The target is the sporulation protein YabP from Bacillota, or possibly one domain of it: MEENIKKHCVSINERKEVFIDGILKLDSFDKNEFLISTSKGYLHITGKDLTLGNMDMEKGTLSINGSIDSVSYLNSSTEQNKEGFFKKLFK

The starting design is a minibinder of 86 residues: SELIEKLREVIERAREKDGGDPEEIQEARQELNGFFIRVYEAAKEGIEEGEKEEIVREFEALAEEAKNDRIKSVAESNAKAIEQLN

Structure prediction before any mutation:
């Protein structure tokens, strides 16, 4: 269990702050949701009165402030979704 | 300024997509957020106070004018995020 670099972490404090590293891109955001591409997949954060705290694209870090409702990883594999869809069509 | 000119182009495209289908709405949201990232990076290196205020006003104007709630929401959030930059 040796890891030679820190890649991706999500830290949630008091449901009011989220700190994320290992991000590749802030895809979209507004007061109710953040959609973030990370090294481990698409991360979807929902809540209320969400604001962007700090963002550093060189470090790949991002913070979010507000009332956090959920943090979840979306199924980001379009290849898997396409294949499943096509399999249904050909059966 | 260059930033303001680019912002107006992005906002004009968002206005064109405001009545569009869901895919066009998502494109507009992504373009608005993409421009915000450029502003965020510029502001970290220093941005004139008047220029920042004008950018905020442009996003606020789009938020007030837009009919689509998802465009309104992203414009409001961009404006707030820029206001918090020093």
């Amino acid at each position: 269990m040796e890891e030679n670099i820190k890649k991706h972490c999500v830290s949630i404090n008091e449901r009011k702050e989220v700190f994320i590293d290992g991000i590749l891109k802030l895809d979209s955001f507004d007061k109710n949701e953040f959609l973030i591409s990370t090294s481990k997949g698409y991360l979807h954060i929902t809540g209320k009165d969400l604001t962007l705290g700090n963002m550093d694209m060189e470090k790949g870090t991002l913070s979010i402030n507000g009332s956090i409702d959920s943090v979840s990883y979306l199924n980001s594999s379009t290849e898997q979704n396409k294949e499943g869809f096509f399999k249904k069509l050909f059966k | 300024s260059e930033l303001i000119e680019k912002l107006r182009e992005v906002i004009e495209r968002a206005r064109e997509k405001d009545g569009g289908d869901p895919e066009e709405i998502q494109e507009a949201r992504q373009e608005l957020n993409g421009f915000f990232i450029r502003v965020y990076e510029a502001a970290k290196e220093g941005i004139e106070e008047g220029e920042k205020e004008e950018i905020v006003r442009e996003f606020e104007a789009l938020a007030e004018e837009a009919k689509n709630d998802r465009i309104k929401s992203v414009a409001e959030s961009n404006a707030k995020a820029i206001e918090q930059l020093n």

The site lies mainly on the target's strands, where hydrophobic Leu26, Phe29, Leu52 and Met55 adjoin acidic Asp30 and Glu33, with a helix carrying Phe86 and Phe90 nearby. The binder meets this surface with helices 2 and 4. All structures here are predicted, and every binding outcome is inferred from them without measurement. Each round alters the baseline, meaning the best design so far.

Round 1 introduces p.Phe36Arg in helix 2, where the phenylalanine rests against target Phe29 and Leu52. By the model, the variant is far less likely to bind. It cannot be placed reliably on the target, probably because a charged side chain is a poor substitute for an aromatic ring on this hydrophobic patch. The change is dropped.

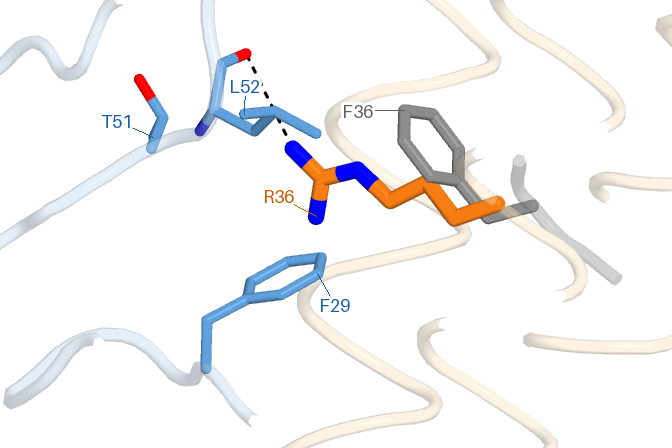
The p.Phe36Arg change, with the old side chain gray, the new one orange, and target Phe29, Thr51 and Leu52 blue. Dashes in these pictures mark polar contacts in a single prediction; the description keeps to bonds found in a majority of the models.

Round 2 combines p.Phe36Tyr, at the same patch, with p.Ser77Asp in helix 4. The serine lies against target Phe29 and Asp30 and hydrogen-bonds to the Lys31 backbone. Predicted binding is greatly reduced, and the starting design stays. No dependable complex emerges. The aspartate may repel target Asp30, or the tyrosine hydroxyl may be costly to bury, but the effects cannot be separated.

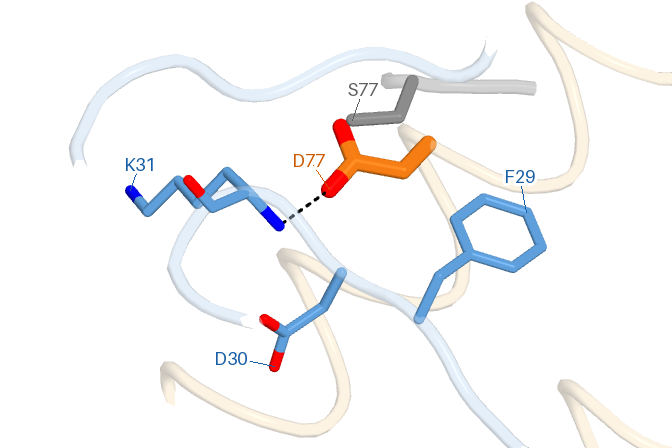
The p.Ser77Asp change beside target Phe29, Asp30 and Lys31.

Round 3 makes p.Tyr40Trp and p.Glu41Met in helix 2. The tyrosine contacts target Leu52 and Met55 and hydrogen-bonds to the latter's backbone, while the glutamate grazes target Met57. Predicted binding is essentially unchanged, so neither is kept. The tryptophan covers target Leu52, Asn54 and Met55 without the hydrogen bond, the methionine finds no lasting partner, and binder Gln26 reaches target Phe90. Added packing may offset the lost bond.

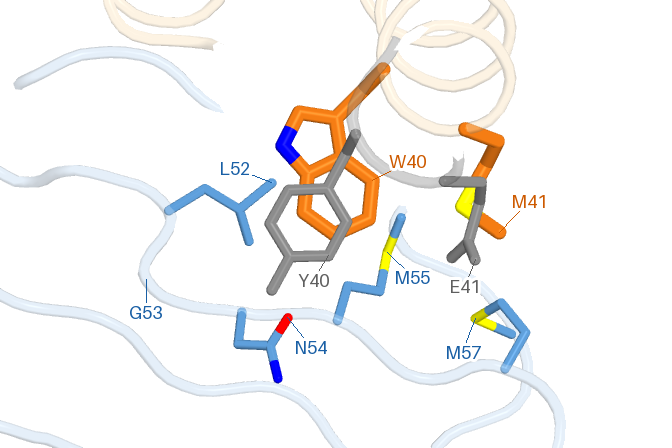
The p.Tyr40Trp and p.Glu41Met changes near target Leu52, Asn54, Met55 and Met57.

Round 4 pairs p.Phe36His, facing target Phe29 and Leu52, with p.Ser73Arg in helix 4, where the serine touches and hydrogen-bonds to target Asp30. The variant is predicted to bind more weakly and is discarded. The arginine forms salt bridges with target Asp30 and Glu33, and binder Gln26 meets target Phe90, but the histidine retains only target Phe29. Losing hydrophobic cover on target Leu52 plausibly outweighs the new charge pairing.

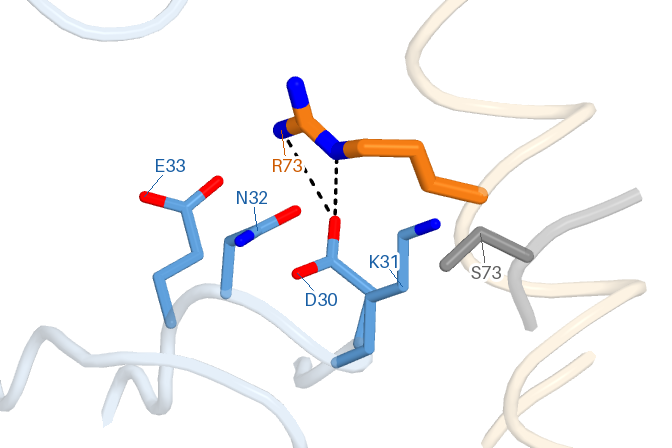
The p.Ser73Arg change beside target Asp30, Lys31 and Glu33.

Round 5 tests p.Arg29Ser and p.Asn33Pro in helix 2. The arginine forms salt bridges with target Asp30 and Glu33; the asparagine sits against target Ser28 and Phe29, hydrogen-bonding to the latter's backbone. Together the changes are predicted to impair binding, and both are dropped. The salt bridges and that hydrogen bond vanish, although the proline keeps the packing and the serine makes a backbone hydrogen bond with target Ser28. The binder shifts, bringing its Gln26 onto target Phe86 and Phe90 and its Phe36 onto target Met55. Lost polar contacts or helix strain from proline could be responsible.

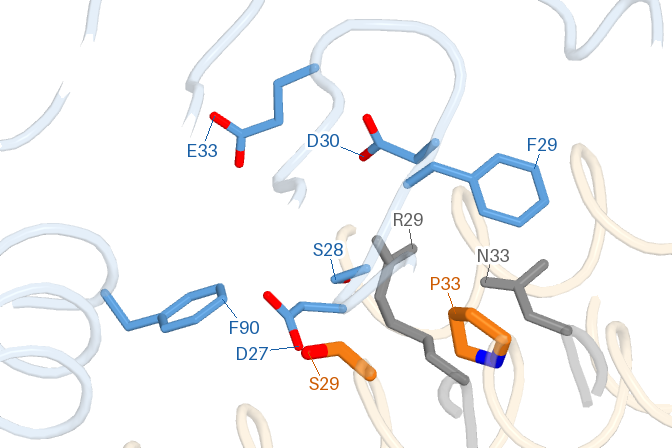
The p.Asn33Pro and p.Arg29Ser changes with target Ser28, Phe29, Asp30 and Glu33.

Round 6 brings p.Tyr40His, replacing the ring on target Leu52 and Met55, and p.Val74Thr in helix 4, at the fringe of target Phe29 and Asp30. Predicted binding is improved, and this variant becomes the baseline. The histidine contacts only target Met55, without the backbone hydrogen bond, and the threonine remains peripheral. The contacts do not explain the gain, and neither change can be credited alone.

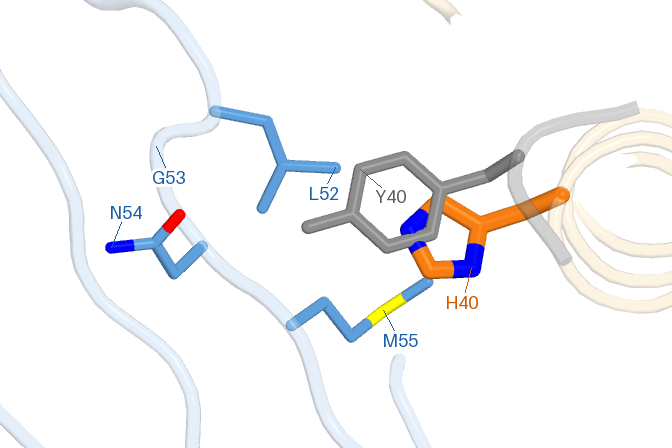
The p.Tyr40His change beside target Leu52 through Met55.

Round 7 applies p.Arg29Lys, at the salt bridges to target Asp30 and Glu33, and p.Asn78Gln in helix 4, where the asparagine skims target Phe29. By the model, binding is about as likely as before, so the baseline stands. The lysine preserves the bridges and adds target Ser28, while the glutamine settles against target Phe29. Binder Asn33 and Ser73 gain hydrogen bonds to the backbone of target Asp27 and Lys31, respectively, but the former leaves target Phe29 and the latter loses its bond to target Asp30. These exchanges appear to cancel.

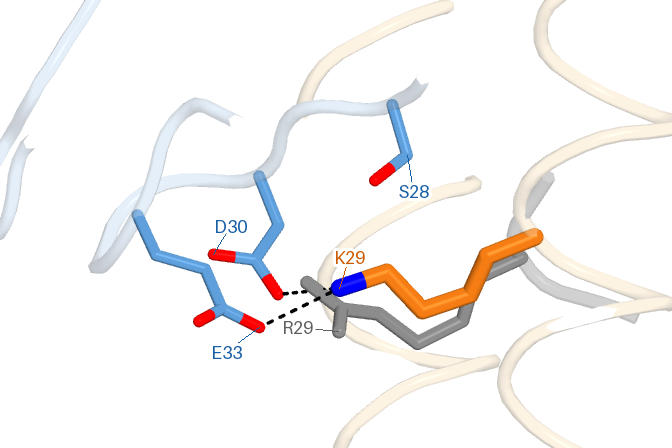
The p.Arg29Lys change with target Ser28, Asp30 and Glu33.

Round 8 makes a single change, p.Arg70Lys, where helix 4 forms a salt bridge with target Glu33. The variant is predicted to bind more tightly and is carried forward. Lysine makes the same bridge, so the contacts offer no clear reason; its smaller charged group may simply fit the space better.

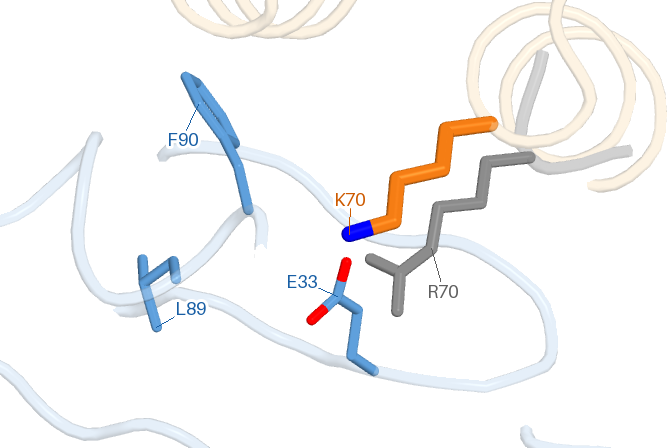
The p.Arg70Lys change near target Glu33, Leu89 and Phe90.

Round 9 examines p.Glu23Val in helix 2. The glutamate lies against target Lys87 and forms a salt bridge with it, but is also close to the like charge of target Glu83. Predicted binding holds roughly level, and the change is not retained. Valine contacts target Phe86 instead. Removing an attraction and a repulsion together may leave little net effect.

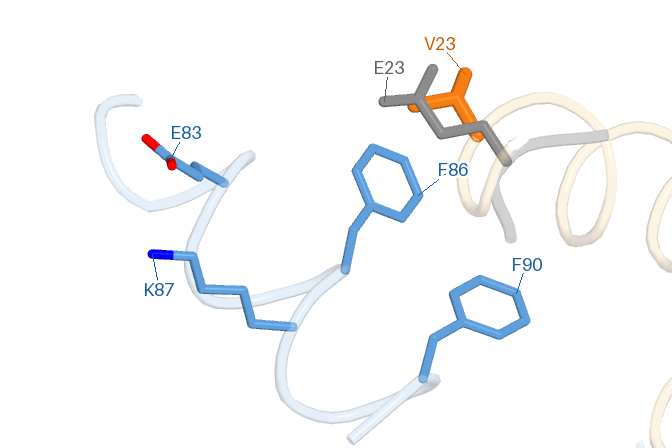
The p.Glu23Val change beside target Glu83, Phe86 and Lys87.

Round 10 introduces p.Asn78His and p.Ala81Ile in helix 4, where both original residues scarcely reach target Phe29. This design is more likely to bind, by the model, and becomes the baseline. Both new side chains rest on target Phe29, and the isoleucine also meets target Leu52. The larger residues probably extend coverage of the patch already engaged by binder Phe36, though their separate contributions are unknown.

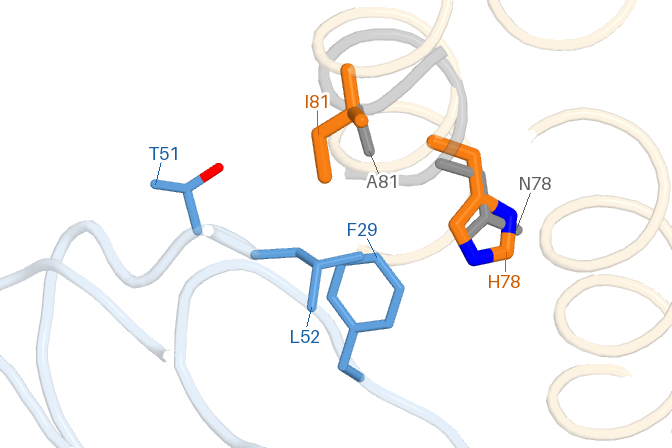
The p.Ala81Ile and p.Asn78His changes with target Phe29, Thr51 and Leu52.

Round 11 combines p.Lys44Arg in helix 2 with p.Ser77Ile. Both old residues hydrogen-bond to the target backbone, the lysine at Met55 and the serine at Lys31. Predicted binding is much the same, leaving the baseline in place. The arginine has no persistent contact, while the isoleucine keeps the serine's packing against target Phe29 and Asp30 and adds Thr51. That extra surface may compensate for the lost bonds.

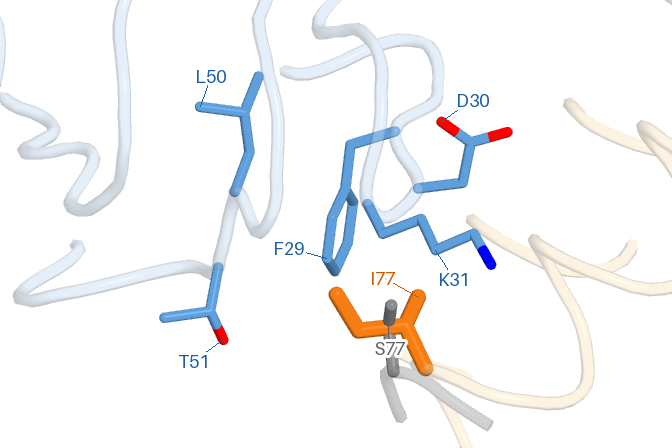
The p.Ser77Ile change among target Phe29, Asp30, Lys31 and Thr51.

Round 12 tests p.Glu41Val and p.Lys70Tyr. The glutamate only brushes target Met55 and Met57, whereas the lysine pairs with target Glu33. The changes are predicted to impair binding severely and are rejected. With no trustworthy placement, new contacts cannot be assigned. Losing the positive charge beside target Glu33 seems the likelier cause, although valine also suits helices poorly.

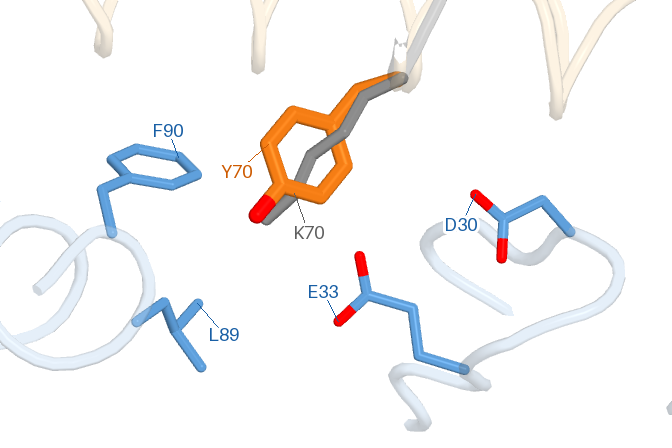
The p.Lys70Tyr change, superimposed on the baseline pose, near target Asp30, Glu33, Leu89 and Phe90.

Round 13 makes p.Pro22His and p.His40Ala in helix 2, replacing residues that lie against target Phe90 and Met55, respectively. Binding is predicted to be far weaker, and neither is kept. The model finds no convincing arrangement of the pair. Alanine may leave target Met55 uncovered, or replacing the proline may disturb how helix 2 meets target Phe90.

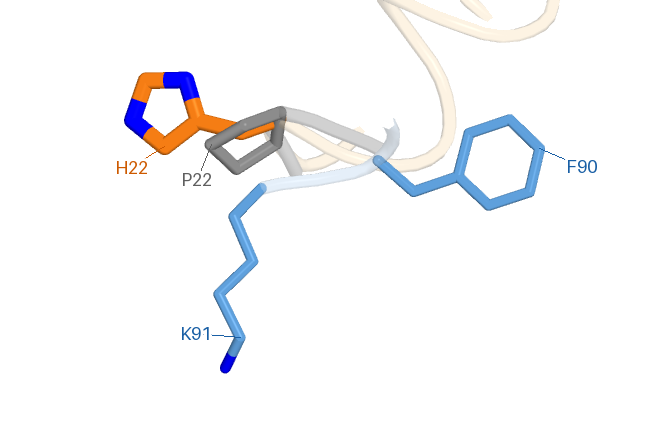
The p.Pro22His change beside target Phe90 and Lys91.

Round 14 pairs p.His40Met, at the contact with target Met55, with p.Thr74Glu, at the edge of target Phe29 and Asp30. Predicted binding is sharply reduced, so the baseline is retained. The complex is too uncertain to interpret. A glutamate near target Asp30 could be repelled, and flexible methionine may substitute poorly for a ring.

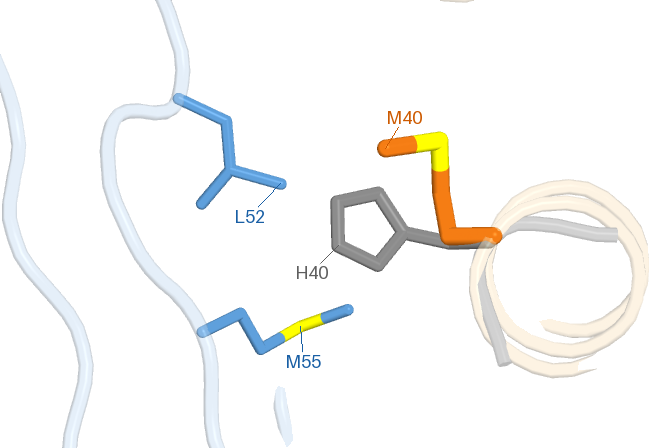
The p.His40Met change, superimposed on the baseline pose, with target Leu52 and Met55.

Round 15 tries p.Ser77Tyr alone, where the serine nestles against target Phe29 and Asp30 and bonds to the Lys31 backbone. The variant is much less likely to bind, by the model, and is set aside. No reliable binding mode remains. Since isoleucine is tolerated here in round 11, crowding by the long, rigid ring is a better explanation than loss of the hydrogen bond.

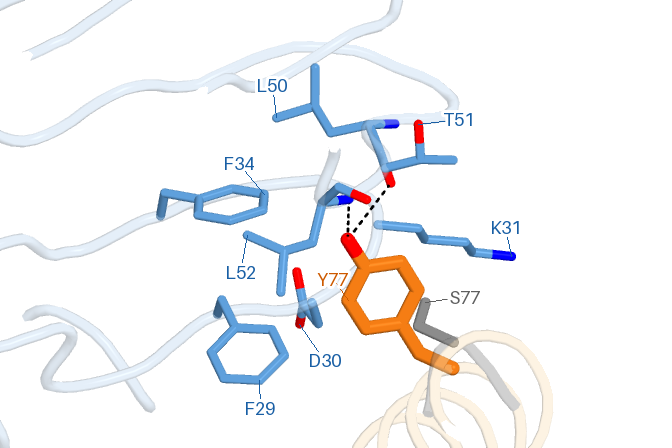
The p.Ser77Tyr change among target Phe29, Asp30, Lys31, Phe34 and Thr51.

Round 16 combines p.Gln26Arg and p.His40Phe in helix 2. In the baseline, the glutamine hydrogen-bonds to target Asp27 and Ser28 and touches Phe90, while the histidine contacts target Met55. Predicted binding is reduced, and both changes are dropped. The arginine keeps only target Phe90, and the phenylalanine covers target Leu52 and Met55. The lost hydrogen bonds may matter more than the added packing, or histidine may simply suit position 40 better.

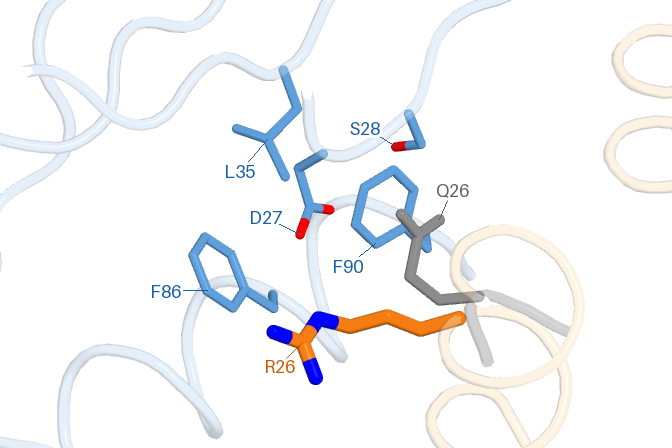
The p.Gln26Arg change near target Asp27, Ser28, Phe86 and Phe90.

The best design overall comes from round 10. It carries p.Tyr40His, p.Arg70Lys, p.Val74Thr, p.Asn78His and p.Ala81Ile, has a confidently modelled interface, and is predicted to bind far more tightly than the starting design.

Its sequence is: SELIEKLREVIERAREKDGGDPEEIQEARQELNGFFIRVHEAAKEGIEEGEKEEIVREFEALAEEAKNDKIKSTAESHAKIIEQLN

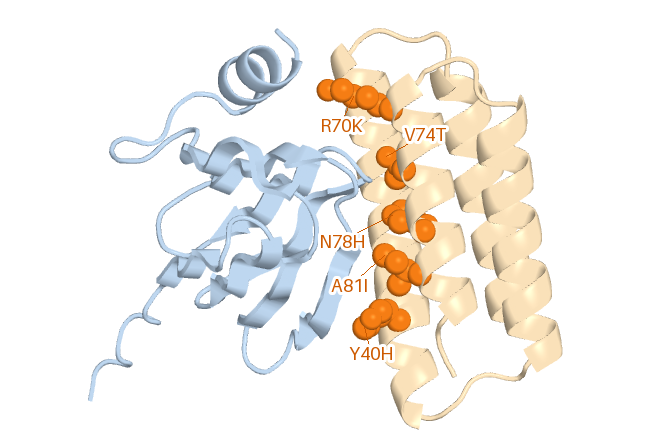
The whole final complex, with the target pale blue, the binder pale orange, and side chains that differ from the start as orange spheres.

The predictions favor a binder that covers target Phe29 and Leu52 with hydrophobic side chains, here binder Phe36 and Ile81, with His78 alongside. Target Met55 is held by binder Ile37 and His40; the best design has a compact ring at position 40, although no round isolates that choice. Target Asp30 and Glu33 call for positive partners, with arginine or lysine at binder position 29 and preferably lysine at 70. Binder Pro22 and Gln26 meet target Phe90, and neutral polar residues at binder positions 26, 30, 33, 73 and 77 supply hydrogen bonds along target Leu26 to Lys31.

The clearest things to avoid, by the model, are arginine at binder position 36 and a large ring at 77. Paired changes argue more tentatively against acidic residues at binder positions 74 and 77, proline at 33, alanine or methionine at 40, and loss of the positive charge at 29 or 70.